Researcher: What surface does this minibinder cover on its target, a carrier domain-containing protein from Flavobacteriaceae?

Target sequence: MKKELFLEEIKEILLLEEKNITTDTPIEIDSMASLLLIAFFDEKFSKSITQDEIKEMKQINDLINFVGTDNLT

Starting binder: SNSKLEELFEIAKARAEEALEKVPDDPEAAKRIKKAIKLIEAFERYVENNDGGISDDIEEALRDIFTDQLFDARQLLQ

Folding the sequences together gives this model.
Amino acid sequence: MKKELFLEEIKEILLLEEKNITTDTPIEIDSMASLLLIAFFDEKFSKSITQDEIKEMKQINDLINFVGTDNLT
Amino acid sequence: SNSKLEELFEIAKARAEEALEKVPDDPEAAKRIKKAIKLIEAFERYVENNDGGISDDIEEALRDIFTDQLFDARQLLQ
Repeated sequence: MKKELFLEEIKEILLLEEKNITTDTPIEIDSMASLLLIAFFDEKFSKSITQDEIKEMKQINDLINFVGTDNLT
Repeated sequence: SNSKLEELFEIAKARAEEALEKVPDDPEAAKRIKKAIKLIEAFERYVENNDGGISDDIEEALRDIFTDQLFDARQLLQ
């Protein structure tokens, strides 16, 4: 998946669409966003993530590192 | 089970669409309802991709969101 498309999906899930974001942008992930991320990572990347693992994510770069830069073209 | 999940998704989607019709002047409530519809649709695909199942923890979290988020939005309209 293209990195730009990945970031746009993340912005939609986190309701950050009106903001310029960088890899250092801090994030807060509520329960609905957490479930959306679980479904998103399963569908697009075939990767499993738990709600507890999502709680440890503090910025956009944490999501990029989880998915792996090899999966972002 | 699969039949319980299908019923959950159908009921939640119908209530979300009904609530969206009733909350046109509250953009924050509309955003929450639209996000809930997106969540329902994403998990319909997730269940299909995972042989018709989800973990008990995910199912419980979905039920809590659908009960709390959709119920709260409808109360704002009353």

Modeller: Its second and third helices cover a largely helical, hydrophobic patch formed by the target's Ile13, Leu15, Met32, Leu35, Leu36 and Ala39, edged by acidic Glu12, Asp42 and Glu43. Every structure and outcome here reflects a prediction of the interface, not a laboratory measurement.

Researcher: The opening step is Ile65Val. The binder's Ile65, in helix 3, rests against the target's Ser31, Met32 and Leu35.

Modeller: It is level with the parent sequence by the score, so the parent stays. Valine reaches the same residues, suggesting that isoleucine's extra carbon adds little.

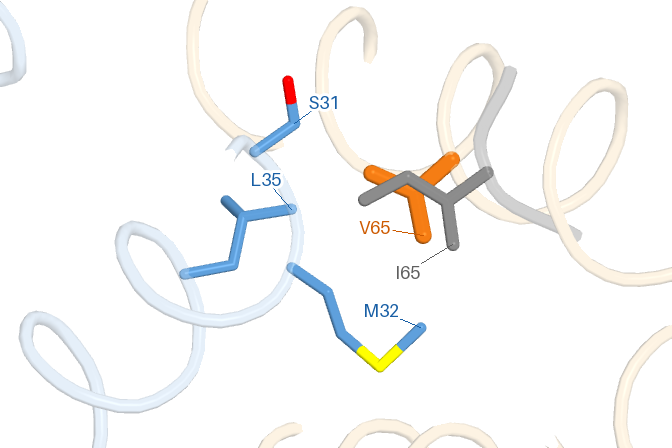
Ile65Val near the target's Ser31, Met32 and Leu35, with the old side chain gray, the new one orange and target residues blue. In every panel, a dashed line is a polar contact in that particular model; the text goes by what most predictions agree on, which may be fewer bonds.

Researcher: What about Lys35Arg+Arg45Gln+Leu62Asn? Lys35 hydrogen-bonds to the target's Ile13 backbone and touches Ile13, Leu15, Met32 and Leu36. Arg45 forms a salt bridge with target Glu43, and Leu62 meets target Leu35.

Modeller: That is far inferior by the score. The binder has no reliable placement, so new contacts cannot be read. Losing a salt bridge and putting a polar amide against leucine could both hurt, but their effects are inseparable.

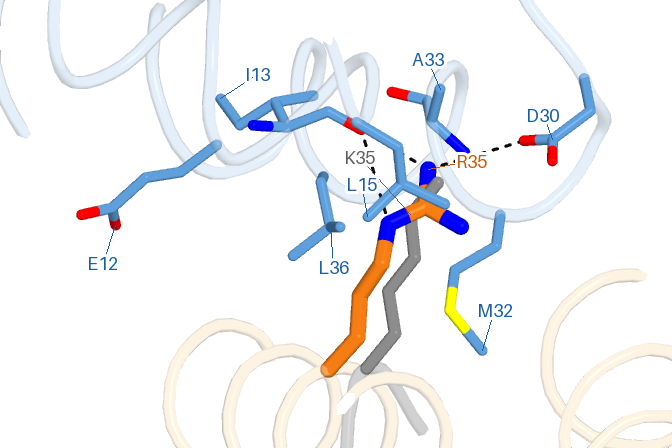
Lys35Arg among target residues including Ile13, Leu15, Met32 and Leu36.

Researcher: Next is Arg45Met+Ala61Thr+Gln69Leu. These binder residues contact the target's Glu43, Leu35 and Met32, respectively.

Modeller: By the score it is far inferior, and the predicted arrangement is uncertain. Methionine cannot form arginine's salt bridge, and branched threonine suits helices less than alanine, though any of the mutations could be responsible.

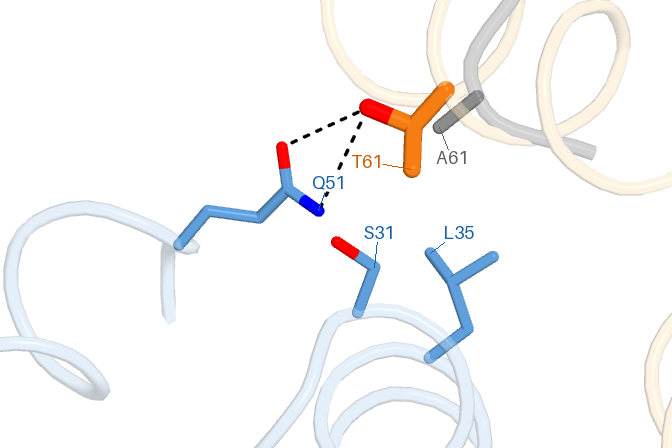
Ala61Thr beside the target's Ser31, Leu35 and Gln51.

Researcher: And Leu39Ala+Ala61Leu? The binder's Leu39 lies against target Leu35 and Leu36, and Ala61 also touches that Leu35.

Modeller: This pair is far inferior by the score, with no dependable docking. Moving bulk between helices may leave a hollow at position 39 and crowd position 61.

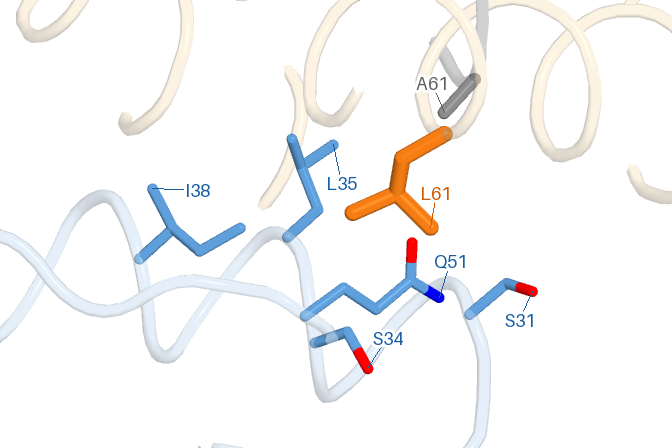
Ala61Leu with the target's Ser31, Ser34, Leu35, Ile38 and Gln51.

Researcher: Asp51Pro changes a binder loop residue with no consistent target contact. How does it fare?

Modeller: The score is about unchanged, and the parent stays. Proline makes no lasting contact either, although the binder's Ile58 now meets target Ile38. The loop apparently tolerates a more rigid residue.

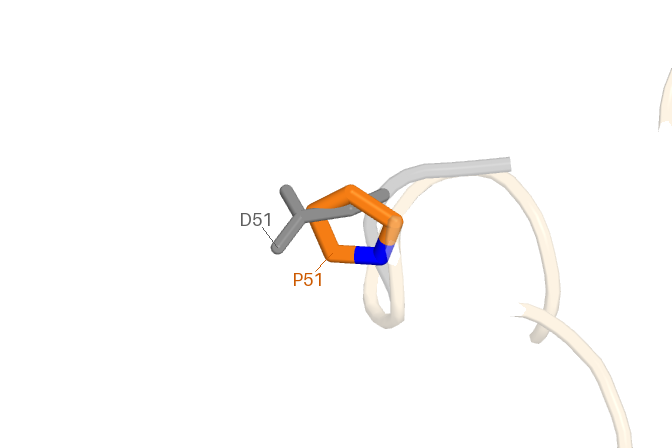
Asp51Pro, with no target residue close enough to be drawn.

Researcher: Consider Lys31Ser+Leu39Ile+Tyr46His. Lys31 has no regular partner, Leu39 touches the target's Leu35 and Leu36, and Tyr46 covers its Ala39 and Asp42.

Modeller: The result is far inferior by the score, and the binder's position is unresolved. Isoleucine's different branching or histidine's smaller ring might spoil the fit, but neither is isolated.

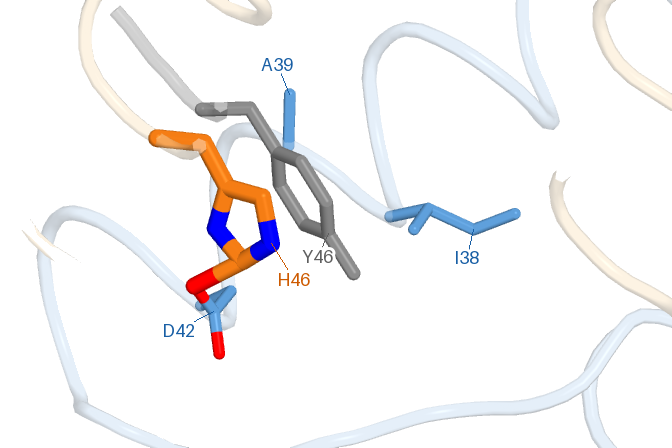
Tyr46His near the target's Ile38, Ala39 and Asp42.

Researcher: What of Lys38Gln+Leu62Val? Lys38 pairs with the target's Glu12 and touches its Leu36, while Leu62 contacts its Leu35.

Modeller: Far inferior by the score, without a trustworthy model of the complex. The pair removes a positive charge by the acidic edge and shortens a hydrophobic side chain, and either could matter.

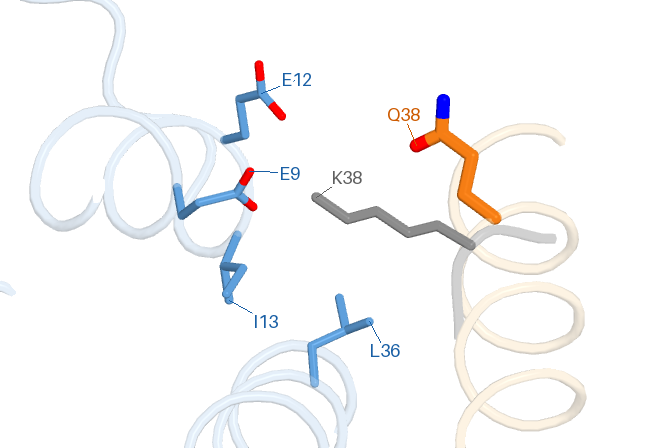
Lys38Gln near the target's Glu9, Glu12, Ile13 and Leu36.

Researcher: Now Ala36Phe, in helix 2, where the binder's alanine only grazes target Met32.

Modeller: This is superior by the score and becomes the parent sequence. Phe36 settles against Met32, and the binder's Leu39 now reaches that methionine too. Aromatic rings pair well with methionine's flexible, sulfur-containing side chain, and this one probably fills space that alanine leaves open.

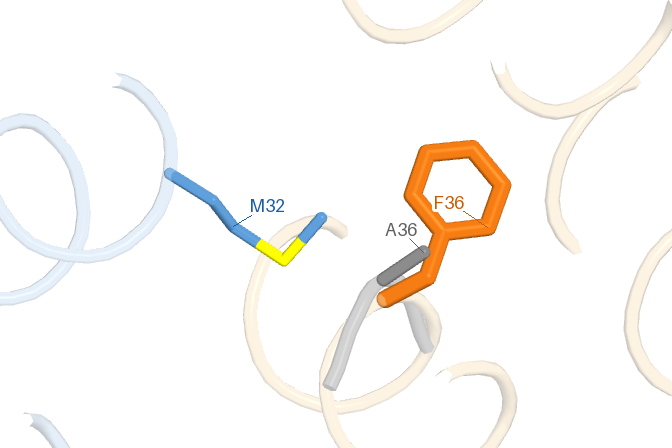
Ala36Phe beside the target's Met32.

Researcher: What does Ala42Tyr do? The binder's Ala42 makes only faint contact with target Leu36 and Ala39.

Modeller: It is far inferior by the score. Yet tyrosine hydrogen-bonds to the target's Glu9 and lies against its Leu36, Ala39 and Phe40. The binder's Asn50 loses its hydrogen bond to target Asp42, so the ring may shift the helix, but the contacts do not clearly explain so large a drop.

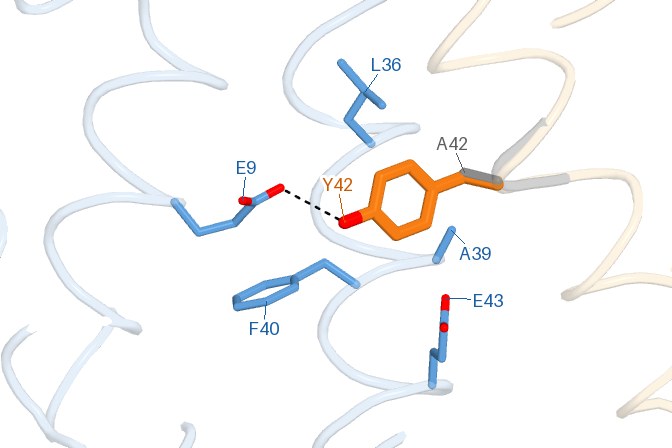
Ala42Tyr with the target's Glu9, Leu36, Ala39, Phe40 and Glu43.

Researcher: And Arg32Gln, where the binder's arginine has no stable target contact?

Modeller: By the score it ties with the parent, which is kept. Glutamine just brushes target Leu15, so this position seems peripheral.

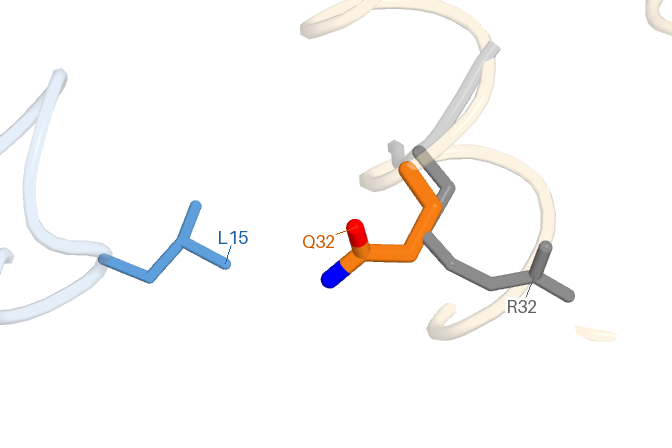
Arg32Gln near the target's Leu15.

Researcher: Asn50Asp alters the end of helix 2, where asparagine hydrogen-bonds to target Asp42.

Modeller: That one is inferior by the score. Aspartate holds no consistent contact. It lacks the amide's hydrogen-bond donor, and its negative charge probably repels the target's aspartate.

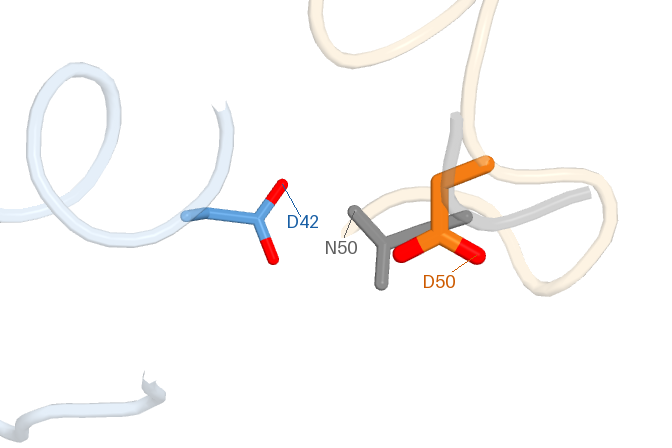
Asn50Asp beside the target's Asp42.

Researcher: How about Tyr46Asn? The binder's tyrosine lies across target Ala39 and Asp42.

Modeller: By the score, the mutant is far inferior. Asn46 hydrogen-bonds to target Asp42, but the binder's Asn50 loses its own bond there, and the ring's packing disappears. A small polar group apparently cannot replace that broad surface.

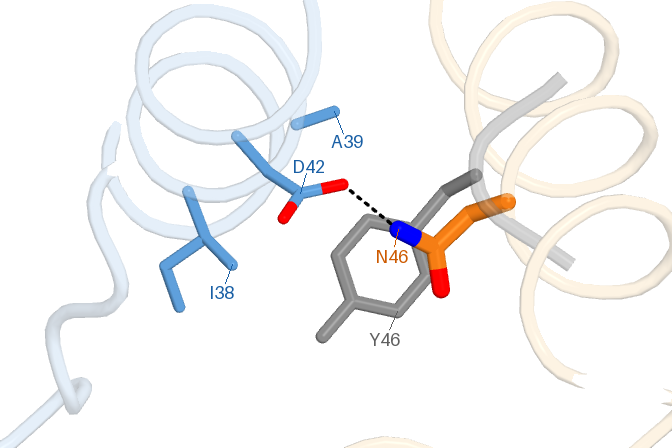
Tyr46Asn with the target's Ile38, Ala39 and Asp42.

Researcher: Suppose we combine Arg32Gln+Ala42Tyr+Asp51Pro. Of the old residues, only Ala42 touches the target, lightly, at Leu36 and Ala39.

Modeller: The combination is far inferior by the score. Tyr42 again bonds to target Glu9 and meets Leu36, Ala39 and Phe40, while Gln32 skims target Leu15 and Pro51 stays clear. Tyrosine is the likely cause, since alone it produces a similar drop in this parent.

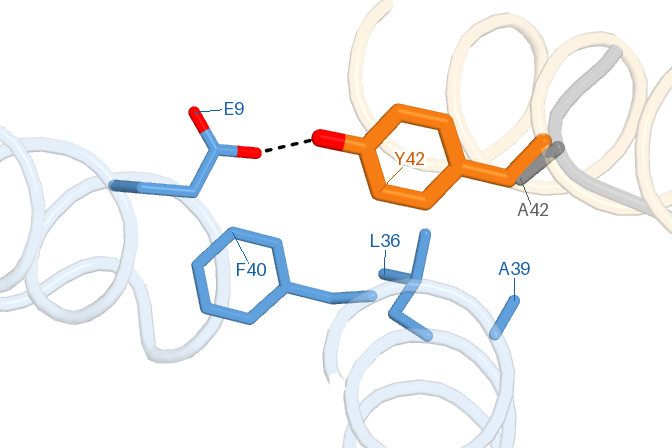
Ala42Tyr among the target's Glu9, Leu36, Ala39 and Phe40.

Researcher: Then Leu62Tyr, replacing a helix 3 leucine that sits against target Leu35.

Modeller: It comes out far inferior by the score. Tyrosine still touches that leucine, but the binder's Phe43 loses target Leu35 and Ala39, and Lys38 loses a salt bridge that the parent makes with target Glu9. The ring is probably too bulky and displaces its neighbours.

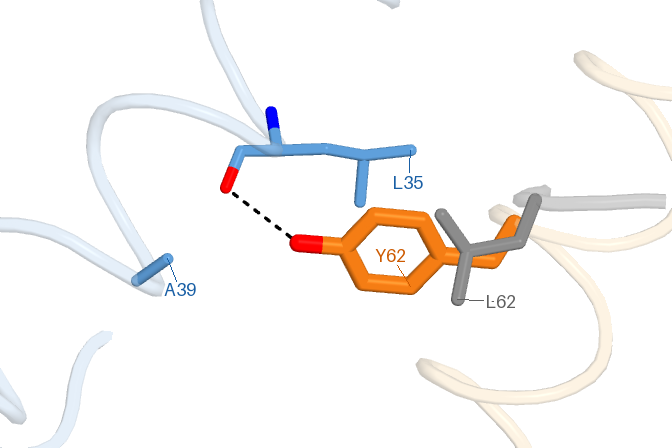
Leu62Tyr near the target's Leu35 and Ala39.

Researcher: What about Lys35Leu+Ala42Tyr+Ile65Val? Lys35 bonds to the target's Ile13 backbone and touches Leu15, Met32 and Leu36. Ala42 grazes target Leu36 and Ala39, and Ile65 meets target Ser31, Met32 and Leu35.

Modeller: Together they are superior by the score, and all three enter the parent sequence. The binder's new Leu35 gives up the hydrogen bond but nestles among target Ile13, Leu15, Met32 and Leu36. Tyr42 again reaches target Glu9, Leu36, Ala39 and Phe40, Val65 keeps isoleucine's partners, and Lys38 gains packing against target Glu12.

Leucine plausibly suits this greasy pocket better than a charged lysine, and may let the helix accommodate tyrosine. But Lys35Leu never appears alone, so the gain belongs to the combination.

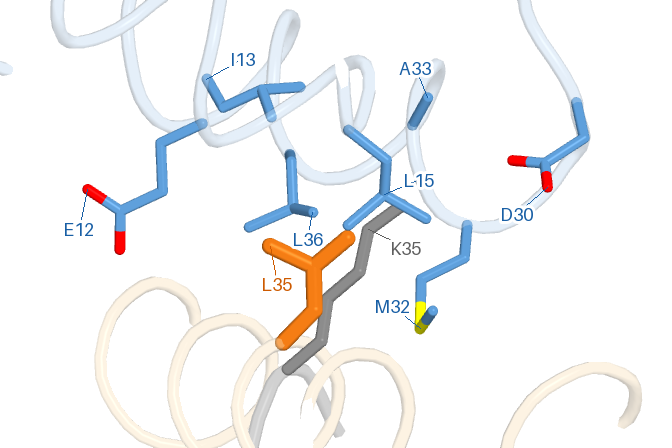
Lys35Leu among target residues including Ile13, Leu15, Met32 and Leu36.

Researcher: Next, Phe43Leu+Leu62Ile. Both old residues contact the target's Leu35, and Phe43 also meets its Ala39.

Modeller: The pair is superior by the score and is carried forward. Ile62 keeps target Leu35, while Leu43 only skims target Ala39. The binder's Lys38 and Ala61 lose touch with target Leu36 and Leu35, respectively. These thinner contacts do not explain the gain, though less bulk might let the helices sit more comfortably.

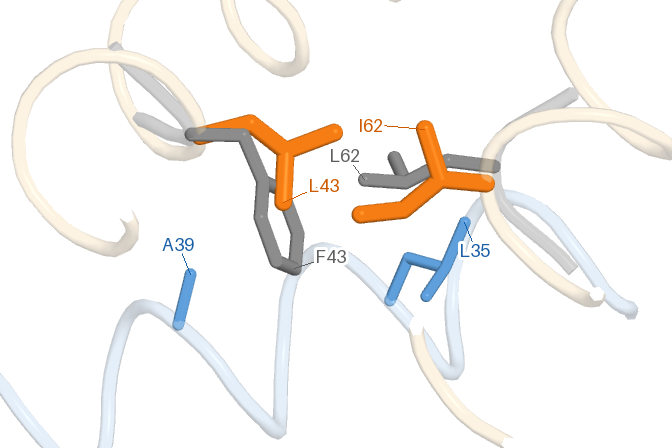
Phe43Leu+Leu62Ile beside the target's Leu35 and Ala39.

Researcher: And Glu28Lys+Leu43Tyr+Ile62Val? Glu28 has no lasting target contact, Leu43 skims target Ala39, and Ile62 touches target Leu35.

Modeller: By the score this is far inferior. Tyr43 hydrogen-bonds to the target's Leu35 backbone and lies against that residue and Ala39. Val62 keeps the same leucine, Ala61 regains it, and Lys28 stays clear, but the binder's Tyr46 loses target Ile38. Crowding from Tyr43 or valine's shorter reach could be responsible.

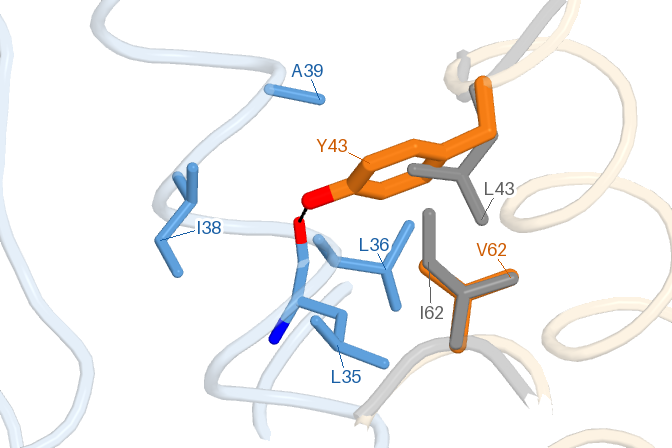
Leu43Tyr+Ile62Val with the target's Leu35, Leu36, Ile38 and Ala39.

Researcher: What happens with Glu28Lys+Arg32Gln? Glu28 has no regular partner, and Arg32 now grazes target Met32.

Modeller: The score hardly moves, and the parent stays. Lys28 remains out of contact, and Gln32 brushes target Leu15 and Met32. Both positions seem marginal, which also points toward positions 43 and 62 for the previous step's drop.

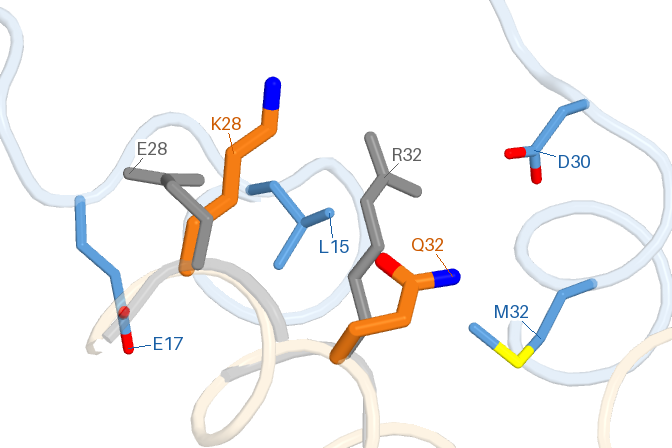
Glu28Lys+Arg32Gln near the target's Leu15, Glu17, Asp30 and Met32.

Researcher: Which design is best overall, and what does this target want?

Modeller: The best carries Lys35Leu+Ala36Phe+Ala42Tyr+Phe43Leu+Leu62Ile+Ile65Val. It is far superior to the start by the score, with a confidently predicted interface.

Final binder: SNSKLEELFEIAKARAEEALEKVPDDPEAAKRIKLFIKLIEYLERYVENNDGGISDDIEEAIRDVFTDQLFDARQLLQ

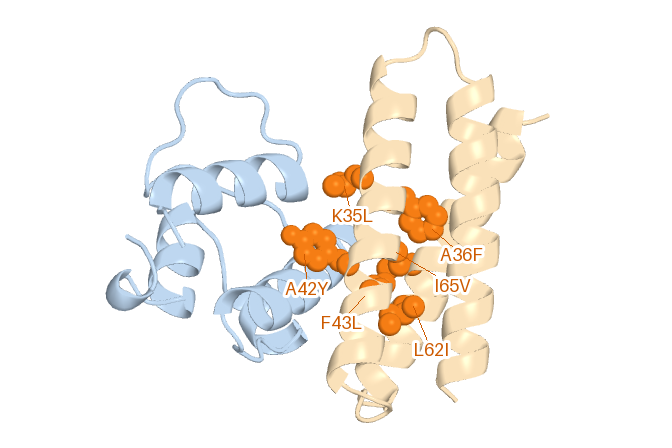
The final complex, with the target pale blue, the binder pale orange and side chains that differ from the start as orange spheres.

Modeller: The predictions favor a hydrophobic centre in which the binder's Leu35, Phe36 and Leu39 surround target Met32, while Ile62 and Val65 cover target Leu35. Binder position 65 accepts isoleucine or valine, and Leu43 is favored in partnership with Ile62. Tyr46 supplies a broad ring over target Ile38, Ala39 and Asp42. Tyr42 reaches toward target Glu9 and Phe40, but is favored only alongside Lys35Leu+Ile65Val.

At the acidic rim, the predictions favor positive charges and hydrogen-bond donors: the binder's Lys38 for target Glu9 and Glu12, Arg45 for Glu43, and Asn50 for Asp42. The evidence for those two charges comes from contacts and combined mutations only. The substitutions tried at binder positions 28, 32 and 51 matter little.

The predictions argue against aspartate at binder position 50, asparagine in place of the ring at 46, and tyrosine at 62. They also warn against trusting an added hydrogen bond when the surrounding side chains may not fit.